The target is a DUF1640 domain-containing protein.

Target sequence: MVNEERLFQRLETLEGQVREHSVLLRETRTRLDSVEHLSRELGRLDAITSEVQRRLERLERLPEDVSEIKQDVREIRSKLDAEGRGSNTLQNMFWAILMLVLGYLLNTLPRLLGIGS

Starting binder sequence: DDDDDEEAAEAIRLAQEAVALLQDLKNTDDPESAEEKAEAIEEALKKLNKKASGLNDKVSKILKLIATIVKIGAKFFLKQFRRKERRRRREEED

Predicted starting complex, target first:
Amino acid sequence: MVNEERLFQRLETLEGQVREHSVLLRETRTRLDSVEHLSRELGRLDAITSEVQRRLERLERLPEDVSEIKQDVREIRSKLDAEGRGSNTLQNMFWAILMLVLGYLLNTLPRLLGIGS
Amino acid sequence: DDDDDEEAAEAIRLAQEAVALLQDLKNTDDPESAEEKAEAIEEALKKLNKKASGLNDKVSKILKLIATIVKIGAKFFLKQFRRKERRRRREEED
């Protein structure tokens, strides 16, 4: 009777610890999946951001930098237009690229001015 | 100083407005509305470029780049609507 109660209490404690460890493992896997997702998203944005950042760093040559950025956007548009005549998917990808570039530029302005948070 | 901050904030607002108008153009179903929306974008870009010219060099350069990218996008989508309209008229003639 007494020994059986103590064994049962020890089994309940171990069961609780296993459940707690299982929860921690699931949360760790979820966090790892989120980090992997973020890493892929950062990789996709890296090429666009690097090109925009390189243009921004050369602002003392603004007429040339503006012309180069305009050329790059025109080339992307032209490739999408030639490849995707009649394709809504490629037009939507071009739209997404435009919004990423415009969003980055708009978010950069308050930081440069010190007027945003 | 405060006037410069207010001028810069207004220029940023104009840039945001221009981007919103481009999004409105992209989502347009009617080619005739697309022409009107493209004209609204051009007017918004004129205001943006004028305001940007009065700001410091770095901010002015970025705002004018935003205006250029918006203009390129507007021309692209307006061309797509004009191609659709020409194709539709040819099909009606046949």
């Amino acid at each position: 009777m007494v020994n059986e109660e103590r064994l049962f209490q020890r089994l309940e404690t171990l069961e609780g610890q296993v459940r707690e460890h299982s929860v921690l493992l699931r949360e760790t896997r979820t966090r790892l999946d989120s980090v992997e997702h973020l890493s892929r998203e950062l990789g996709r944005l890296d090429a666009i951001t690097s090109e925009v950042q390189r243009r921004l760093e050369r602002l003392e040559r603004l007429p040339e930098d503006v012309s180069e950025i305009k050329q790059d956007v025109r080339e992307i548009r032209s490739k999408l237009d030639a490849e995707g005549r009649g394709s809504n998917t490629l037009q939507n990808m071009f739209w997404a690229i435009l919004m990423l570039v415009l969003g980055y530029l708009l978010n950069t302005l308050p930081r440069l001015l010190g007027i945003g948070s | 100083d405060d006037d410069d901050d207010e001028e810069a904030a207004e220029a940023i607002r104009l840039a945001q407005e221009a981007v919103a108008l481009l999004q409105d153009l992209k989502n347009t179903d009617d080619p005739e509305s697309a022409e009107e929306k493209a004209e609204a974008i051009e007017e918004a870009l004129k205001k943006l470029n004028k305001k940007a010219s009065g700001l410091n060099d770095k901010v002015s350069k970025i705002l004018k780049l935003i205006a250029t990218i918006v203009k390129i996008g507007a021309k692209f989508f307006l061309k797509q609507f004009r191609r659709k309209e020409r194709r539709r008229r040819r099909e009606e003639e046949d």

All structures and binding effects described here are predicted by computation, and none is measured in a laboratory.

## Variant 1: R13A/K26R/I66H

In the starting binder, R13 has no stable contact with the target, K26 lies against target W95, and I66 packs against target L102, L105 and L106. The three swaps together are predicted to be beneficial, and this variant becomes the parent sequence.

R26 keeps W95 and adds a hydrogen bond to target N92, a plausible source of the gain. H66 retains L102 and L106, A13 stays unengaged, and binder L65 and I69 pick up contacts with target V66, K70 and V73. No single swap can be credited.

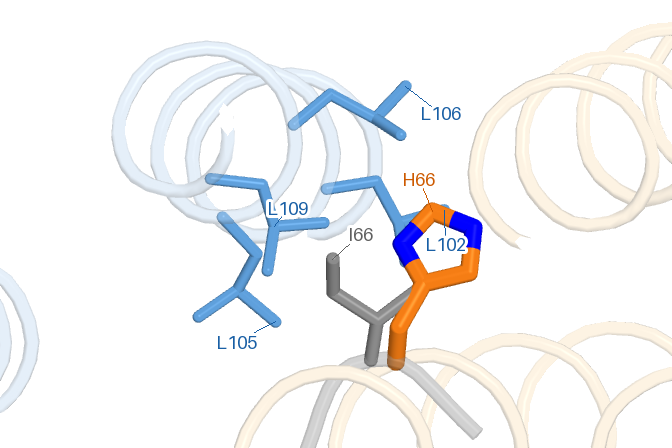
I66H beside target L102, L105, L106 and L109, with the old side chain gray, the new one orange and target residues blue. The close-ups each come from a single predicted structure, whose polar contacts are dashed; some don't hold up in repeat predictions, and the text doesn't count them.

## Variant 2: D5R/A8G

Early in binder helix 1, D5 grazes target L113 and I115, while A8 packs against L113. The variant is superior by the score, so both swaps are kept.

R5 and G8 only brush the target, but binder I12 now reaches target P110 and L113. Removing the methyl group at position 8 may allow this closer approach, although neither swap is tested alone.

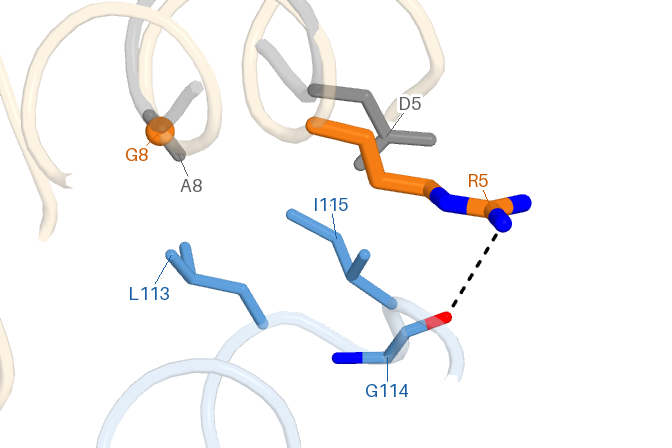
D5R/A8G with target L113, G114 and I115.

## Variant 3: L65W/I72Y

In binder helix 3, L65 touches target V66, I69, K70 and L105, and I72 touches target V73, R74 and R77. This pair is predicted to be strongly deleterious.

The binder shifts position. W65 retains only L105, Y72 moves to target F94, and the salt bridge between binder K79 and target D81 disappears. The aromatic rings are probably too bulky for the sites the aliphatic side chains occupy.

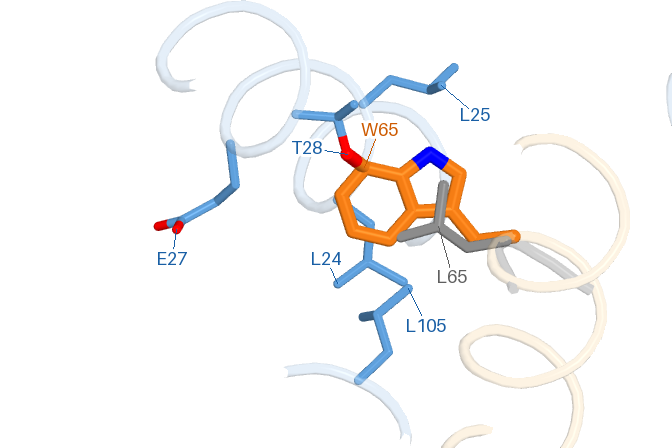
L65W, with the old binder overlaid on the new pose and target L24, L25, E27, T28 and L105 drawn.

## Variant 4: T68D

Binder T68 rests against target K70. Aspartate here is predicted to be beneficial and joins the parent sequence.

D68 preserves the packing and adds a salt bridge to K70. Since this is the only swap, pairing a carboxylate with the lysine's positive charge is the likely explanation.

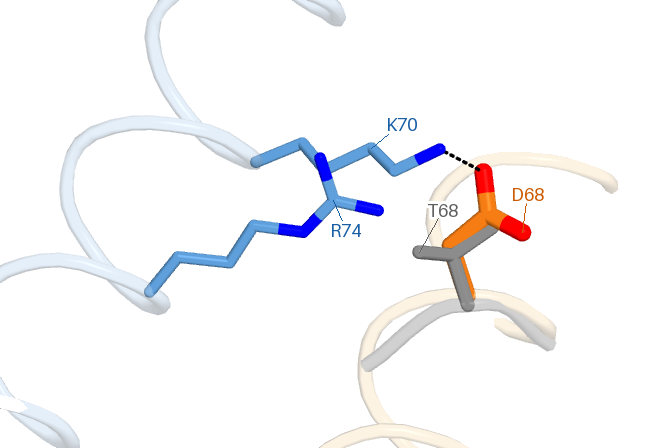
T68D with target K70 and R74.

## Variant 5: N56P/F76W/Q80E

Binder N56 sits in a loop without lasting target contact. In helix 3, F76 packs against target R77, D81, Q91 and F94, while Q80 hydrogen-bonds to D81 and touches Q91. The combination is inferior by the score.

P56 remains unengaged, W76 hydrogen-bonds to target D81, and E80 hydrogen-bonds to target Q91 and the G86 backbone. However, E80 also puts a negative charge beside D81, and repulsion may outweigh the new bonds.

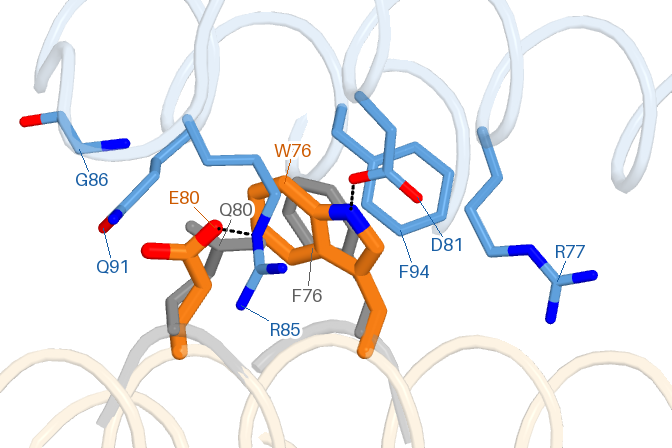
F76W/Q80E with target R77, D81, R85, G86, Q91 and F94.

## Variant 6: F76W

Here only binder F76, the ring against target R77, D81, Q91 and F94, changes. The swap is predicted to be neutral, and the parent sequence stands.

W76 gains target L80 and a hydrogen bond to D81, but binder Q80 loses its own bond to D81, and binder I72 loses target R74. The gains and losses may simply cancel.

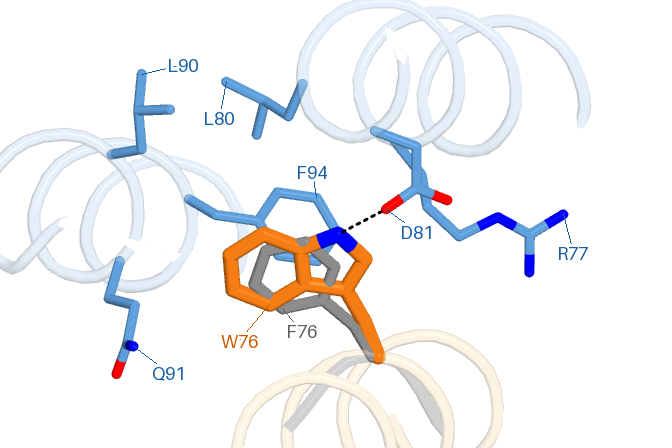
F76W with target R77, L80, D81, L90, Q91 and F94.

## Variant 7: F76W/Q80E

These swaps replace binder F76 and Q80, which both contact target D81 and Q91. Together they are predicted to be deleterious.

W76 makes the same contacts as in variant 6, whereas E80 loses Q91 and sits close to D81. Because F76W alone is neutral, the comparison implicates Q80E, probably through repulsion between the two carboxylates.

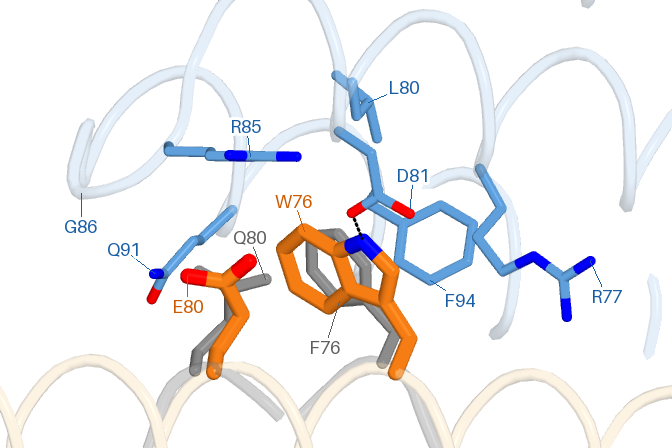
F76W/Q80E with target R77, L80, D81, R85, G86, Q91 and F94.

## Variant 8: V19I/Q80E

V19, in binder helix 1, packs against target M99 and L102, and binder Q80 bonds to target D81. By the score, this variant is inferior to the parent sequence.

The larger I19 also reaches target L106, but E80 again brings like charges together. That repulsion could mask a packing benefit, so the value of V19I remains unknown.

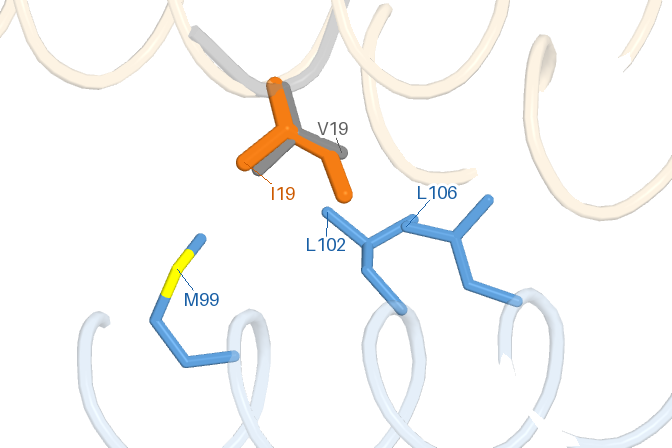
V19I with target M99, L102 and L106.

## Variant 9: K79A/Q80E

Binder K79 and Q80 both engage target D81, through a salt bridge and a hydrogen bond respectively. Replacing them is predicted to be deleterious.

A79 makes no lasting contact, and E80 faces D81 with the same charge. The target aspartate thus trades two complementary partners for a repulsive one, which likely explains the result.

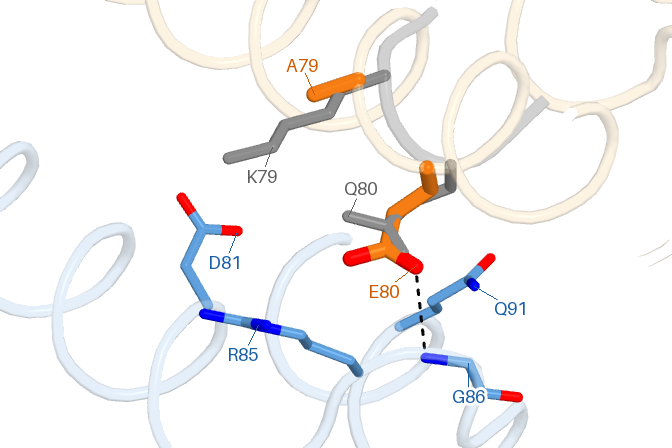
K79A/Q80E with target D81, R85, G86 and Q91.

## Variant 10: D24Q/K79A/Q80E

Binder D24, which has no stable target contact, is changed along with K79 and Q80, the partners of target D81. The result is inferior by the score.

Neither Q24 nor A79 engages the target. E80 hydrogen-bonds to target Q91 this time, but that apparently cannot offset the missing salt bridge and the like charge beside D81.

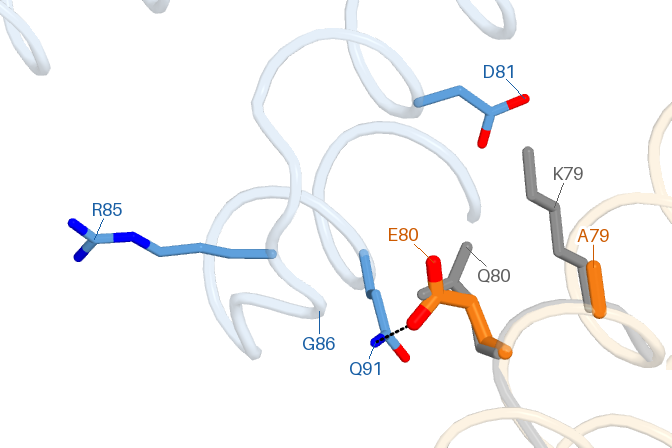
K79A/Q80E in the triple variant, with target D81, R85, G86 and Q91.

## Variant 11: L65M/K79T

Binder L65 spans target V66, I69, K70 and L105, while binder K79 pairs with target D81. The predicted effect of these swaps is strongly deleterious.

M65 holds only L105, T79 has no stable contact, and binder I69 and I72 both lose target V73. Flexible methionine may fill the site less well than branched leucine, though the lost salt bridge could also contribute.

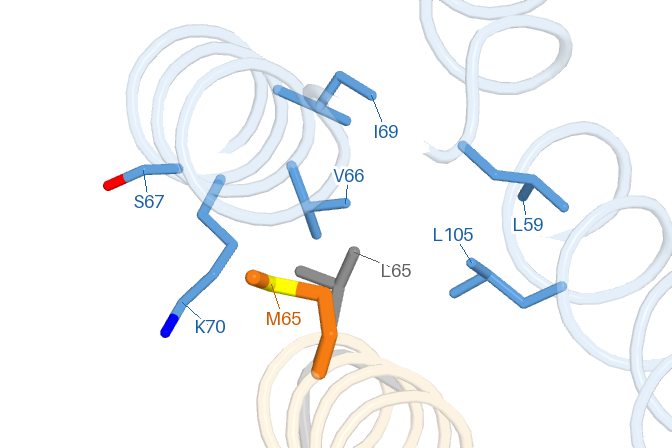
L65M with target L59, V66, S67, I69, K70 and L105.

## Variant 12: A9R/S33E

A9, in binder helix 1, only skims target I115, and S33, in helix 2, has no lasting target contact. The variant is superior by the score and becomes the parent sequence.

R9 packs against I115, presumably using the long hydrocarbon portion of its side chain, while E33 stays unengaged. The added reach is a plausible explanation, but the two swaps are not separated.

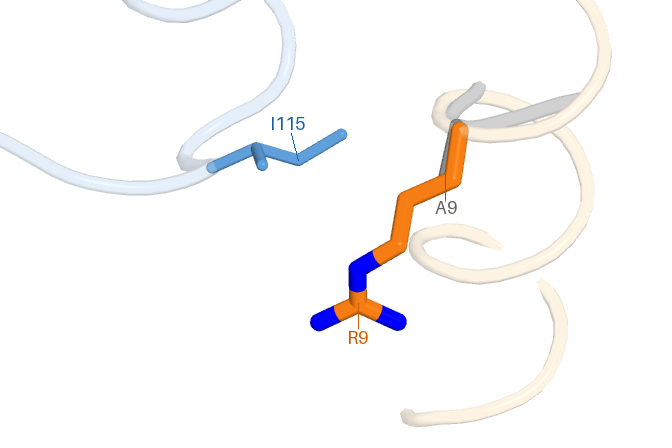
A9R with target I115.

## Variant 13: L65P

Binder L65 lies within helix 3, against target V66, I69, K70 and L105. Proline in its place is predicted to be strongly deleterious.

P65 has no stable target contact, the binder shifts, and binder R9 and K58 lose contacts too. Proline lacks both leucine's reach and a backbone amide hydrogen, so it probably disturbs the helix as well as the packing.

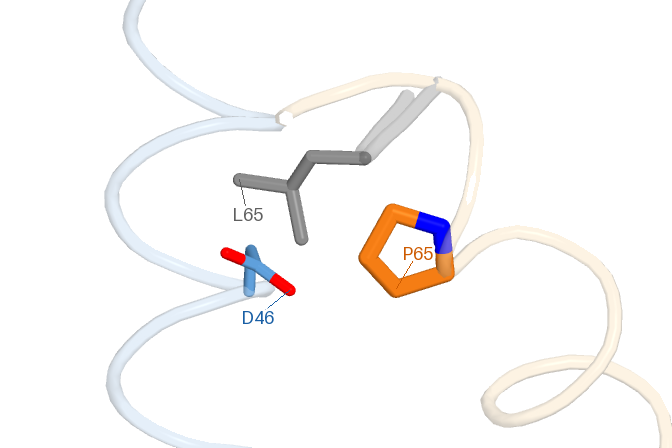
L65P, with the old binder overlaid on the new pose and target D46 drawn.

## Variant 14: H66F

In the parent sequence, binder H66 touches target L102, L105 and L106. Phenylalanine is inferior by the score.

F66 touches the same three leucines, so the contacts do not explain the difference. A more hydrophobic ring is not automatically favored on a hydrophobic patch.

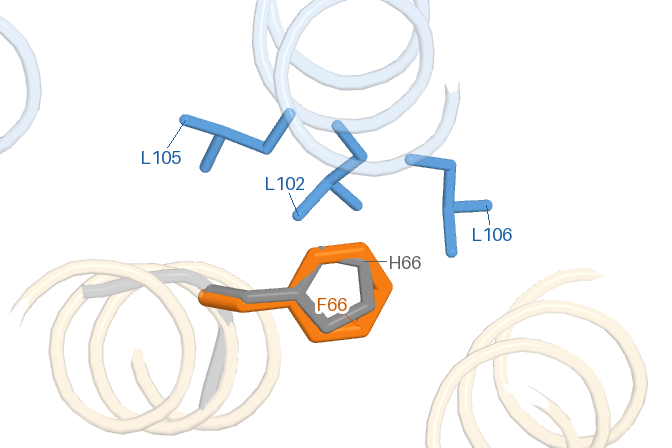
H66F with target L102, L105 and L106.

## Variant 15: Q16L/K58Y

Binder Q16 packs against target L106. Binder K58, in helix 3, hydrogen-bonds to the backbone of target E60 and touches target P63 and L112. The two swaps are predicted to be strongly deleterious.

L16 keeps L106, and Y58 preserves the lysine's contacts while adding a bond to the target L59 backbone. Binder K61 loses target V66, but the contacts offer little to account for so large a decline.

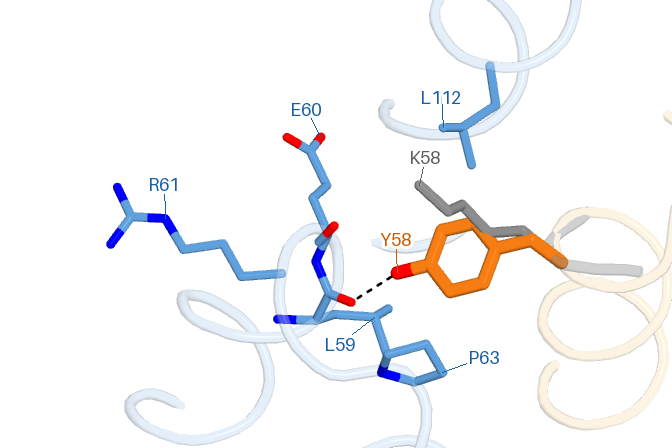
K58Y with target L59, E60, R61, P63 and L112.

## Variant 16: H66I/F76Y

Binder H66, against target L102, L105 and L106, returns to isoleucine, and binder F76, against target R77, D81, Q91 and F94, gains a hydroxyl. This variant is far inferior by the score.

I66 keeps all three leucines, and Y76 exchanges D81 for target L80. Binder K58 and K61 lose contacts with target E60 and V66, respectively. These modest changes do not reveal which swap is responsible.

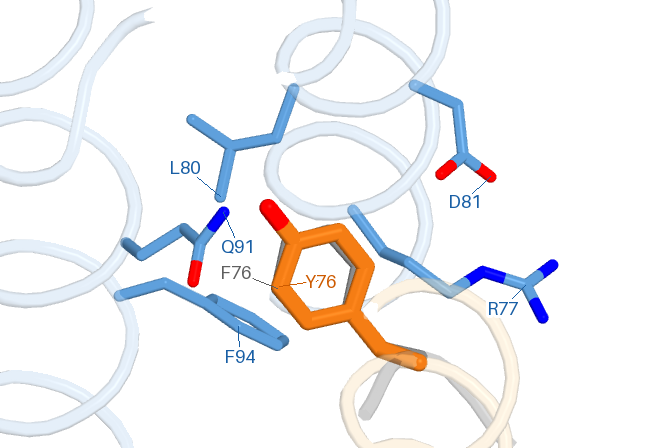
F76Y with target R77, L80, D81, Q91 and F94.

## Variant 17: F76S/K79H

Both binder residues meet target D81: K79 forms a salt bridge, and F76 packs against it along with target R77, Q91 and F94. Changing the pair is predicted to be deleterious.

S76 retains only R77 and F94, and H79 scarcely reaches D81. Serine offers little packing surface and histidine is mostly uncharged at neutral pH, so either swap could contribute.

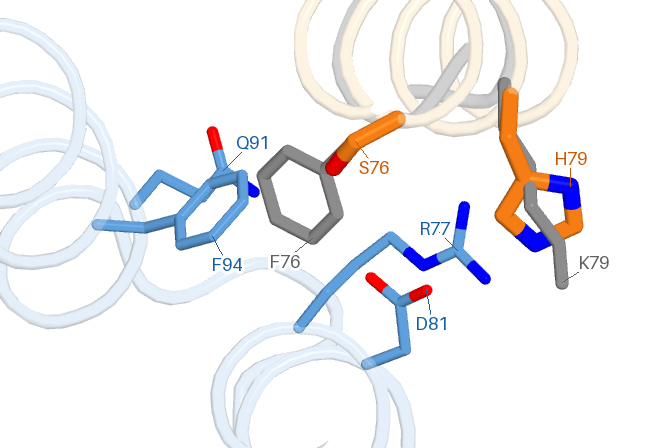
F76S/K79H with target R77, D81, Q91 and F94.

## Variant 18: L22K

L22, in binder helix 1, packs against target W95. A lysine here is predicted to be strongly deleterious.

The variant yields no reliable bound arrangement, so its contacts cannot be read. A charge probably fits poorly in this nonpolar site and may also unsettle the binder's own helix packing.

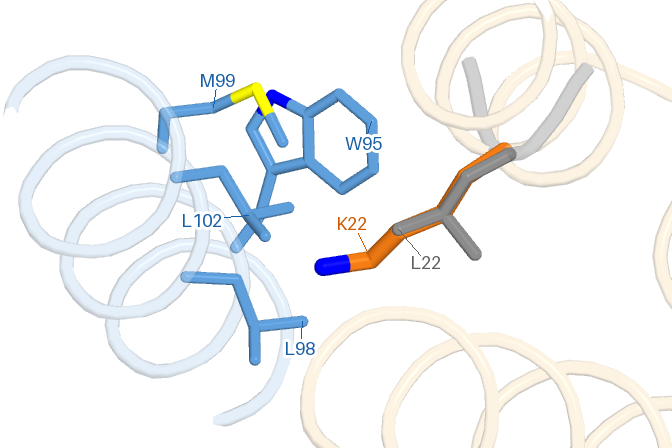
L22K overlaid on the earlier design's pose, with target W95, L98, M99 and L102.

## Variant 19: R26K/H66I/F76Y

Binder R26 bonds to target N92 and lies against W95. It changes together with binder H66, on target L102, L105 and L106, and binder F76, on target R77, D81, Q91 and F94. By the score, the combination is far inferior.

K26 keeps W95 but loses the N92 bond, while I66 and Y76 retain their predecessors' contacts. H66I/F76Y already fares very poorly in variant 16, so the cost of R26K cannot be isolated.

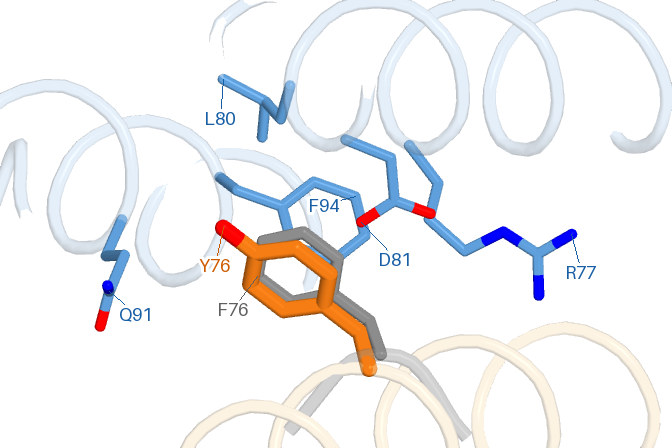
F76Y in the triple variant, with target R77, L80, D81, Q91 and F94.

## The final design

The best design is variant 12, which carries D5R/A8G/A9R/R13A/K26R/S33E/I66H/T68D relative to the start. It is far superior to the starting binder by the score, and its interface is predicted with confidence.

Final binder sequence: DDDDREEGREAIALAQEAVALLQDLRNTDDPEEAEEKAEAIEEALKKLNKKASGLNDKVSKILKLHADIVKIGAKFFLKQFRRKERRRRREEED

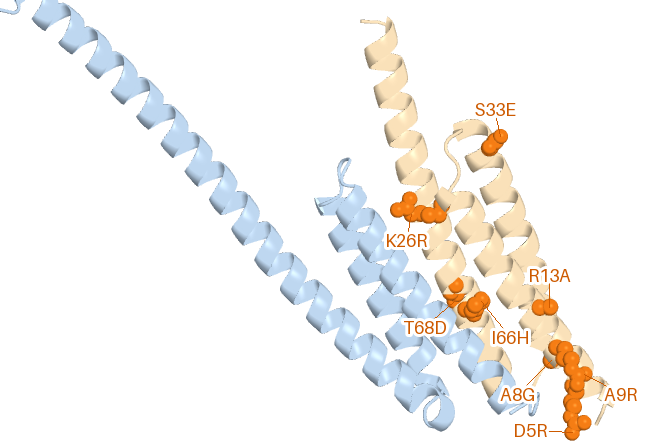
The final complex, with the target pale blue, the binder pale orange and side chains that differ from the start as orange spheres.

## What the target wants

The predictions favor a nonpolar core supplied by binder helices 1 and 3. Binder I12, V19, L22, V59, I62, L63, I69 and V70 cover the target's hydrophobic stretch from W95 to L113, though most are never varied. Binder L65 and I72 pack against the target helix running through V66 to R77. Leucine is favored at binder positions 22 and 65, histidine over phenylalanine at 66, and phenylalanine or tryptophan at 76.

Around this core, the predictions favor complementary polar groups: binder D68 opposite target K70, and binder K79, Q80 and R83 around target D81. Binder R26 against target N92 and W95, and binder R9 against target I115, also belong to favored variants, although neither is tested alone.

The clearest things to avoid are a negative charge at binder position 80, a lysine at 22 and a proline at 65. Variants that remove K79, put aromatic rings at both 65 and 72, or carry Q16L/K58Y or H66I/F76Y are also disfavored, with the blame unresolved among their swaps.